Designing a minibinder for dephospho-CoA kinase

The target is dephospho-CoA kinase from Flavobacteriaceae.

Target sequence: MRIIGLTGGIGSGKSTVSRMFKELGAPVYNSDERAKKLMVSSKTARQKISELLGEKAYSNKKLNRSYIAKKVFRDAELLKKLNEIVHPLVRKSFKSWASRQKFCYVIQEAAIIFENENQGFYDKIVLVTAPEEVRIDRILKRDGSSRERILERMGNQWPDSKKIPLSDFVINNENLDETRLKVREIHSLLLDNN

Starting binder: EEHFRLTEEEIKEIIGWAASFIRDQKAKGKSMQEIMELIEIAHFILFGEISLEELFNKLKEELRRIGDEETLRMVERYQEEYRRRLAAQ

Predicted starting complex, target first:
């Protein structure tokens, strides 16, 4: 089982590429709601949270979010300690989810990998790129911002040229048909290289 | 189910506590960056019903309602910086 990071800068079309991998049957992890579910379903989480915040943190087998909010918004140290309980659970949940997949690889979508120095977490990294003018056009159509403001925002990211040498695969997402062919090629390499 | 949705009344109450938290931490000399990072952590852990953008808007509304213009502007500046980080990814 290999863990594949899928990343790309603003305007690159990372979500389009993610969808193409899903269409080929590759498992893709989206972490949005899983942390909150873990606080309820994990016995370890319930024990630790109850020890930290009191038994009232749970009511009728449900997370008592109002009680928890009241406690942590009155004591920043409790909020920090709660985060220390939750963060490892989210990481463990991804690994457990990945281990249950009956596929030779899994994808985790990650908005930023290199900027957070997380590249060592993944066996392979797929970078989604697009030419600067294509990215600008996509953002202009989406946001209505000026070209000058878009260039300023893009300058706050690592450029694709800095990320490319650190990536195992690069998808230039400019033409959808070519992108789909590249996704199929990478998919085949990830299957065969097992 | 593992959790239930918060009611609109519960969300409003929690927003009030979060606004008080921001003001208390500010009074203790914490930087806006430190304070708002804690707010983002709380959002990640406690809210599924509203986005982080929505949370910032509700905090600004509450701070405006109680007349804390200084703290309101701090949240506005942080929200603008947050939007730039999203645009940069």

All structures and outcomes here are computed predictions, untested by experiment.

Trial 1. Problem: The edits are Phe4Gly, Arg5Tyr, Ala42Glu and Phe44Leu. Binder Phe4's backbone hydrogen-bonds to target Arg65, which Arg5 grazes. Ala42 sits against target Phe73 and Leu79, and Phe44 against Ala35 and Val90. Would these edits be worth keeping? Solution: No, predicted binding declines sharply, and the starting design remains the incumbent. No reliable pose emerges, perhaps because Glu42 pushes a charge into a greasy patch.

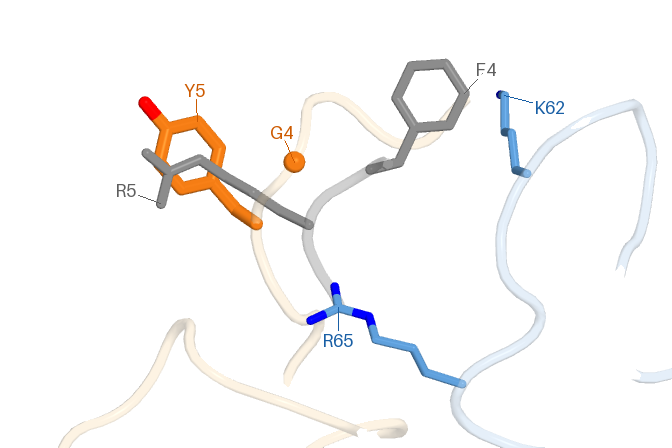
Phe4Gly and Arg5Tyr with target Lys62 and Arg65, showing old side chains in gray, new ones in orange and target residues in blue. Only one of the repeated predictions is pictured each time, with dashes for its possible hydrogen bonds; the discussion ignores those that don't recur across predictions.

Trial 2. Problem: Binder Phe44 touches target Ala35 and Val90, while Leu46 rests on target Ile68 and Ala69 and bonds through its backbone to Arg65. Might a Phe44Tyr, Leu46Gln variant be expected to bind more poorly? Solution: Yes, much poorer binding is expected, with no dependable placement. Polar glutamine may be a bad match for leucine's nonpolar neighbors.

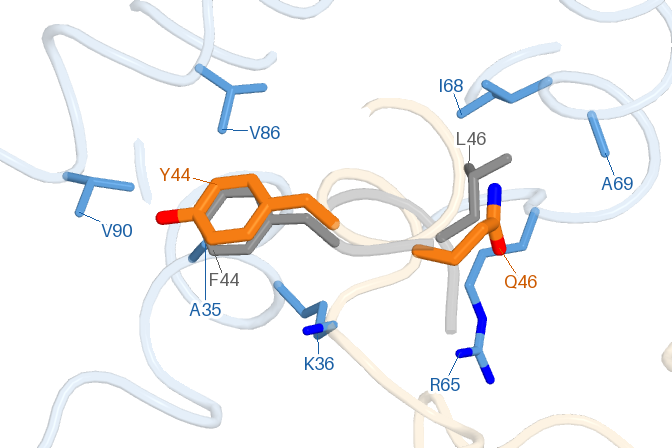
Leu46Gln and Phe44Tyr with target Ala35, Arg65, Ile68, Ala69 and Val90.

Trial 3. Problem: Binder Leu6 leans on target Arg65, Ala18 on Phe73, Phe21 on Phe73 and Ala76, and Leu46 on Ile68 and Ala69. Is Leu6Ile, Ala18Ser, Phe21Ile plus Leu46Lys an upgrade? Solution: No, a large predicted downgrade. The pose becomes uncertain. Burying lysine's charge is plausibly costly, as is disturbing two residues around target Phe73.

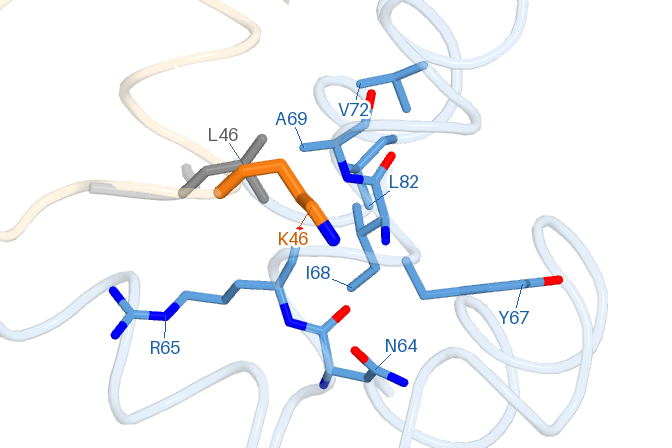
Leu46Lys with target Arg65, Ile68, Ala69 and Val72.

Trial 4. Problem: Binder Trp17 covers target Ser66, Ala69, Lys70 and Phe73, and Phe4's backbone bonds to Arg65. His43 and Ala88 have no lasting target contact. True or false: with Phe4Glu, Trp17Phe, His43Leu and Ala88Arg, predicted binding falls below the incumbent's. Solution: True, far below. Glu4 keeps the backbone bond, and Leu43 and Arg88 still make no steady contact. Phe17 loses target Ser66 and Ile45 loses Asn83, while Phe21 gains Leu79. These modest changes don't explain so large a drop.

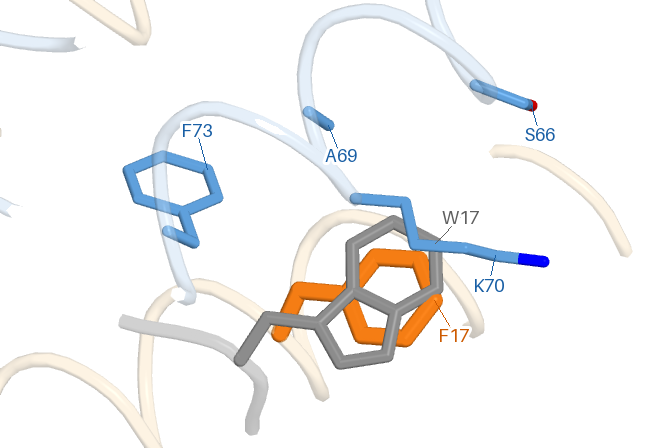
Trp17Phe with target Ser66, Ala69, Lys70 and Phe73.

Trial 5. Problem: Binder Glu10 brushes target Ser66, Ala18 meets Phe73, Leu38 meets Leu79 and Lys80, and Ile41 meets Leu79 and Asn83. Are Glu10Ile, Ala18Asn, Leu38Met and Ile41Trp likely to strengthen binding? Solution: No, they probably weaken it greatly. The binder has no convincing position. Asn18 and bulky Trp41 may crowd surfaces that fit smaller side chains.

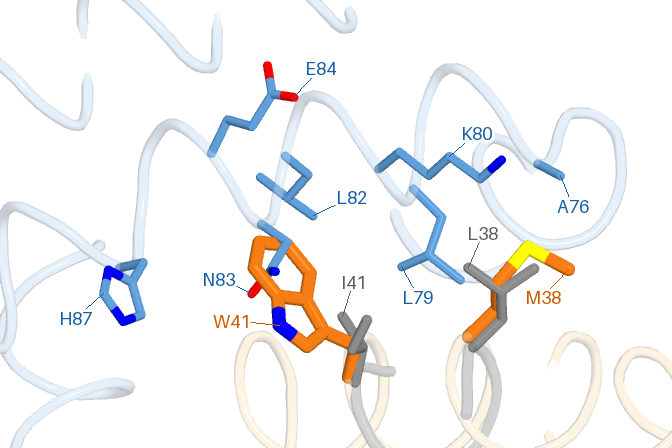
Ile41Trp and Leu38Met with target Leu79, Lys80 and Asn83.

Trial 6. Problem: Binder Ala42, in the second helix, touches target Phe73 and Leu79, and loop residue Glu49 forms a salt bridge with target Arg65. Would Ala42Pro and Glu49Ala be worth adopting? Solution: No, modelled binding drops steeply, leaving no trustworthy pose. Proline tends to break helices and alanine cannot form a salt bridge, so either could be responsible.

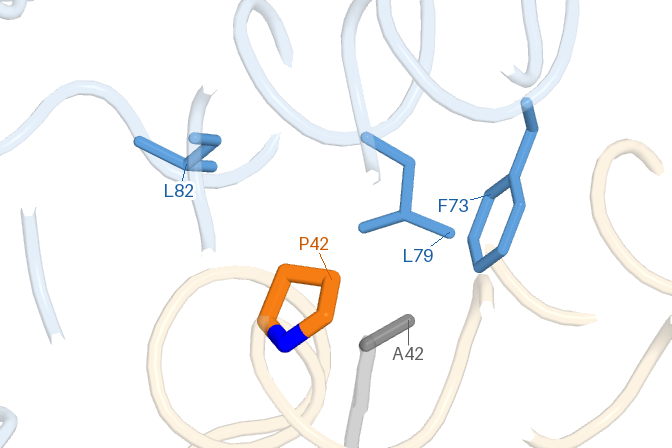
Ala42Pro with target Phe73, Leu79 and Leu82.

Trial 7. Problem: Binder Phe21 lies on target Phe73 and Ala76, and Leu46 on Ile68 and Ala69. Phe47's backbone bonds to target Lys36, and Glu49 pairs with Arg65. Should we expect poorer binding from Phe21Met, Leu46Ile, Phe47Glu and Glu49Ile? Solution: Yes, far poorer binding is predicted. No clear binding mode appears, possibly because an aromatic contact and a charge pair go together.

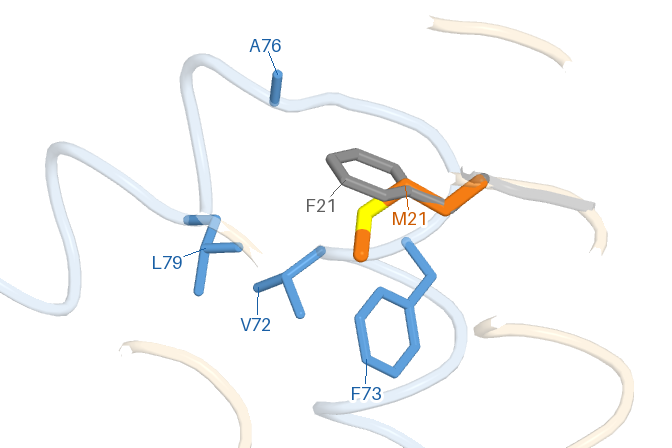
Phe21Met with target Val72, Phe73, Ala76 and Leu79.

Trial 8. Problem: Binder Phe4 and Glu49 both engage target Arg65, Ile14 touches Ala69 and Phe73, and Leu38 touches Leu79 and Lys80. Do Phe4Leu, Ile14Phe, Leu38Met and Glu49Arg make an upgrade? Solution: No, a major predicted downgrade, without a credible pose. Arg49 would face target Arg65 with a like charge, which may turn attraction into repulsion.

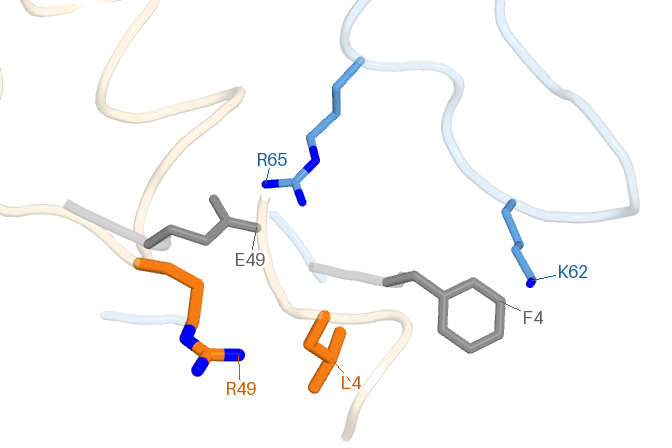
Phe4Leu and Glu49Arg with target Lys62 and Arg65.

Trial 9. Problem: Binder Phe4 offers its backbone to target Arg65, and Phe21 its ring to Phe73 and Ala76. True or false: Phe4Met with Phe21Gln is predicted to bind less well than the incumbent. Solution: True, much less well, and the placement is unresolved. Methionine can make the same backbone bond, so suspicion falls more on the ring lost at 21.

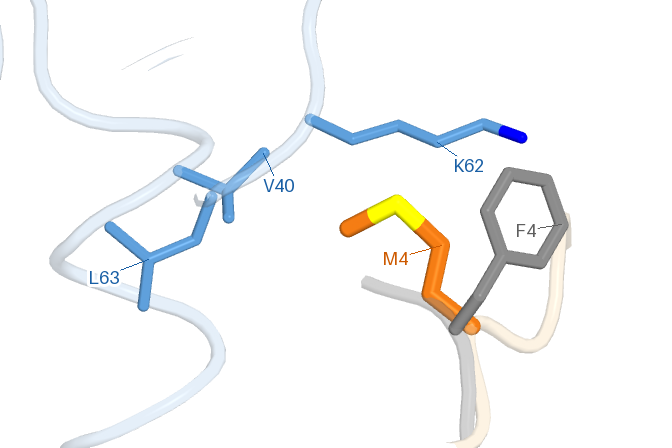
Phe4Met with target Val40, Lys62 and Leu63.

Trial 10. Problem: Binder Trp17 spans target Ser66, Ala69, Lys70 and Phe73, and Phe47's backbone bonds to Lys36. Are Trp17Tyr and Phe47Met likely to strengthen binding? Solution: Yes, likely, and both carry forward in a new incumbent. Tyr17 keeps all of those partners but Ser66, while Met47 has no steady contact. The pose shifts: binder Glu13 hydrogen-bonds to target Ser66, Ile39 reaches Phe73, and Ile14 trades Phe73 for Arg65. This reseating may be the benefit, since Phe17 had the same partners as Tyr17 in a losing variant.

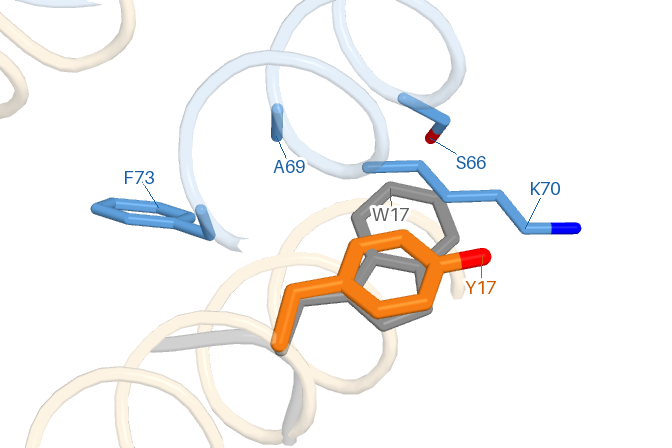
Trp17Tyr with target Ser66, Ala69, Lys70 and Phe73.

Trial 11. Problem: Binder Ile39 touches target Phe73, Glu49 now bridges Lys36 and Arg65, Leu52 skims Asn116, and Leu86 rests on Glu115, Glu117 and Trp158. Would Ile39Leu, Glu49Asp, Leu52Asp and Leu86Lys be worth keeping? Solution: No, computed binding declines heavily. Leu39 and Asp52 keep their predecessors' contacts, but the shorter Asp49 bridges only target Lys36, and Lys86 retains only Glu117. The pose moves, and binder Leu46 loses its bond to target Arg65. Releasing Arg65 and Trp158 probably outweighs a few new contacts elsewhere.

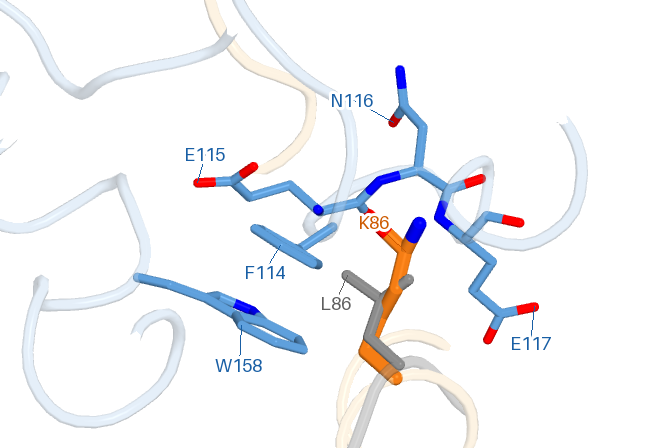
Leu86Lys with target Glu115, Glu117 and Trp158.

Trial 12. Problem: Binder Ala42 meets target Phe73 and Leu79, and Ile45 nestles among Met39, Leu82, Asn83 and Val86. Binder Asn57 hydrogen-bonds to target Asn156, and Leu86 touches Glu115, Glu117 and Trp158. Might Ala42Phe, Ile45Ala, Asn57Gln and Leu86Arg bind more poorly? Solution: Yes, far poorer binding is expected. Phe42 adds target Ile68, Ala69 and Val72, but Ala45 hardly reaches the surface, and Gln57 and Arg86 lose steady contact. One larger side chain apparently cannot repay three lost footholds.

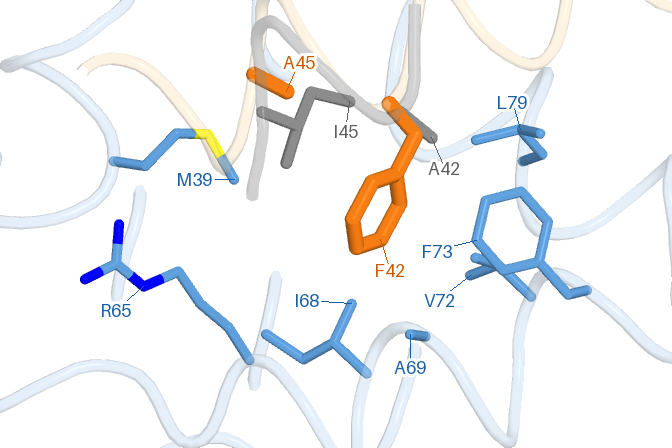
Ala42Phe and Ile45Ala with target Met39, Ile68, Ala69, Val72, Phe73 and Leu79.

Trial 13. Problem: Binder Leu6 lies against target Arg65, and Leu86 against Glu115, Glu117 and Trp158. Met32 and Glu40 have no regular target partner. Is Leu6Tyr, Met32Lys, Glu40Lys plus Leu86Val an upgrade? Solution: Yes, a predicted upgrade, and all four join the incumbent. Lys40 forms a salt bridge with target Glu117, and Val86 keeps Glu117 and Trp158. Tyr6 and Lys32 make no steady contact. Binder Glu10 now pairs with target Arg65 as Phe4's bond to it disappears, and Phe44 gains His87. Better charge matching is a plausible reason, though no edit is tested alone.

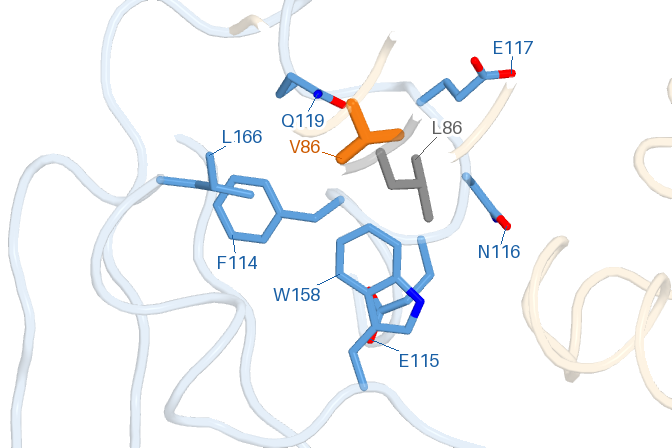
Leu86Val with target Glu115, Glu117 and Trp158.

Trial 14. Problem: Binder Tyr17 covers target Ala69, Lys70 and Phe73, while Ile50 only grazes Ile112 and Asn116. True or false: with Tyr17Lys and Ile50Leu, modelled binding no longer matches the incumbent's. Solution: True, it is far weaker, with no settled pose. Lys17 removes a ring and puts a positive charge near target Lys70, making it the likelier culprit.

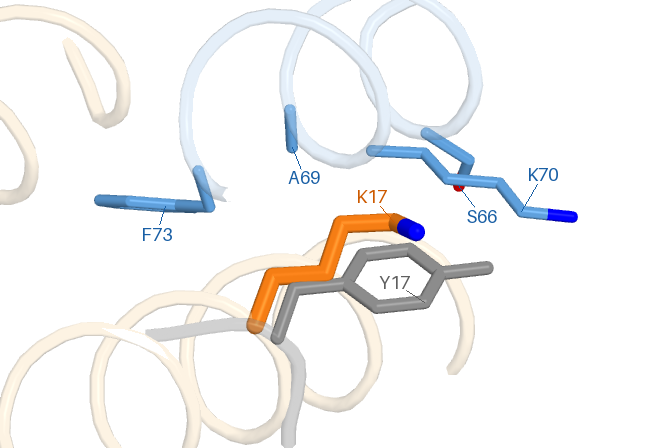
Tyr17Lys with target Ser66, Ala69, Lys70 and Phe73.

Trial 15. Problem: Binder Phe44 touches target His87 and Val90, and Gly48 lightly meets Glu33 and Ile112. Leu52 touches and backbone-bonds to target Asn116, and binder Val86 sits on Glu117 and Trp158. Are Phe44Tyr, Gly48Gln, Leu52Gln and Val86Lys likely to strengthen binding? Solution: No, they probably weaken it. Gln48 gains hydrogen bonds to the backbone of target Glu33 and Arg34, Tyr44 swaps His87 for Ala35, and Gln52 keeps only its backbone bond. Binder Lys86 and Glu53 both lose target Trp158, and the Lys40 salt bridge breaks, losses that seem to outweigh the gains.

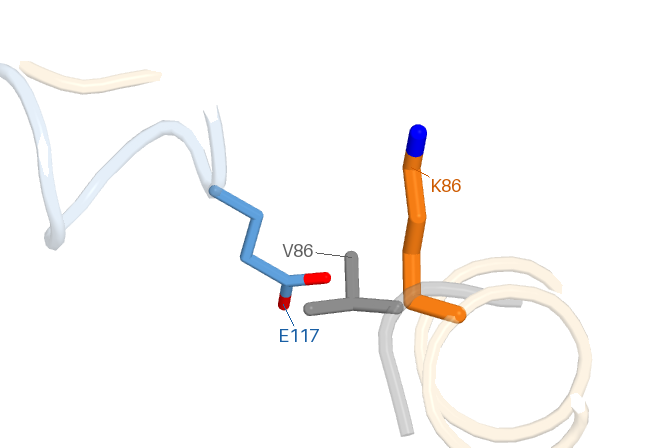
Val86Lys with target Glu117.

Trial 16. Problem: Binder Thr7 brushes target Arg65, Glu10 forms a salt bridge with it, Ala18 touches Phe73, and Gln89 touches Gln119. Would Thr7Ala, Glu10Ala, Ala18Pro and Gln89Phe be worth adopting? Solution: No, predicted binding falls a long way, and no firm pose remains. Proline may distort the first helix just as that helix loses its salt bridge to target Arg65.

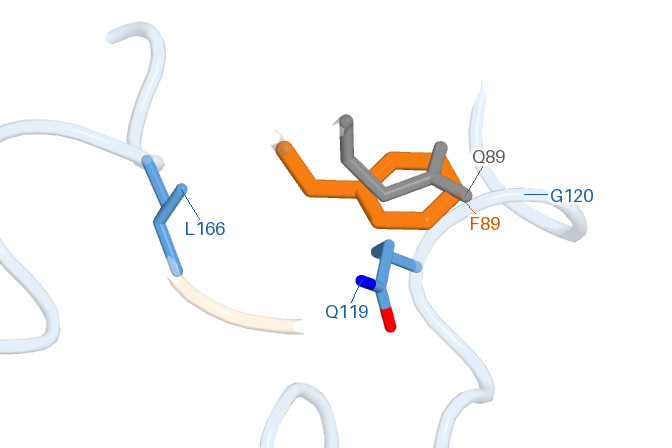
Gln89Phe with target Gln119, Gly120 and Leu166.

The best design is the incumbent from trial 13, carrying Leu6Tyr, Trp17Tyr, Met32Lys, Glu40Lys, Phe47Met and Leu86Val. It is predicted to bind far better than the start, with a confidently modelled interface.

Final binder: EEHFRYTEEEIKEIIGYAASFIRDQKAKGKSKQEIMELIKIAHFILMGEISLEELFNKLKEELRRIGDEETLRMVERYQEEYRRRVAAQ

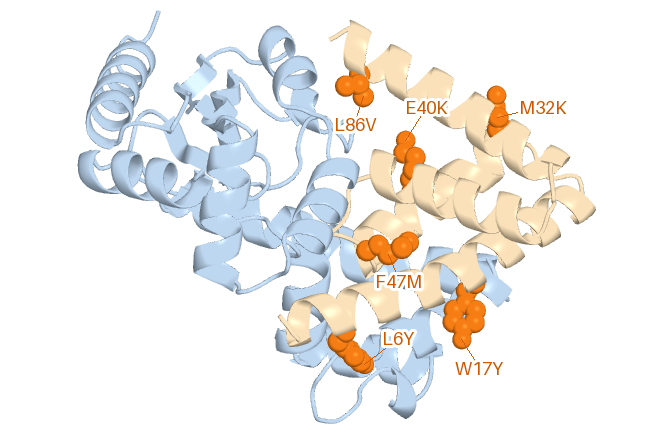
The final complex, with the target pale blue, the binder pale orange and side chains that differ from the start as orange spheres.

What does this target want? Because edits always come in groups, single-position preferences are inferences. The predictions favor a nonpolar face over target Ala69, Phe73 and Leu79: on the binder, rings at Tyr17 and Phe21, small alanines at 18 and 42, and aliphatic side chains at 14, 38, 39, 41 and 46. Binder Ile45 and Phe44 extend that face toward target Met39, Val86 and Val90.

Around it, the predictions favor complementary charges, with binder Glu10 and Glu49 facing target Arg65, and Lys40 and Arg85 facing Glu117. Target Trp158 is covered by binder Glu53, Tyr82 and Val86. Leucine or valine at 86 keeps that contact, whereas lysine and arginine lose it.

The predictions disfavor proline in the contact helices, polar or charged replacements on the nonpolar face, shrinking binder Ile45, and shortening, neutralizing or reversing the charge of binder Glu49.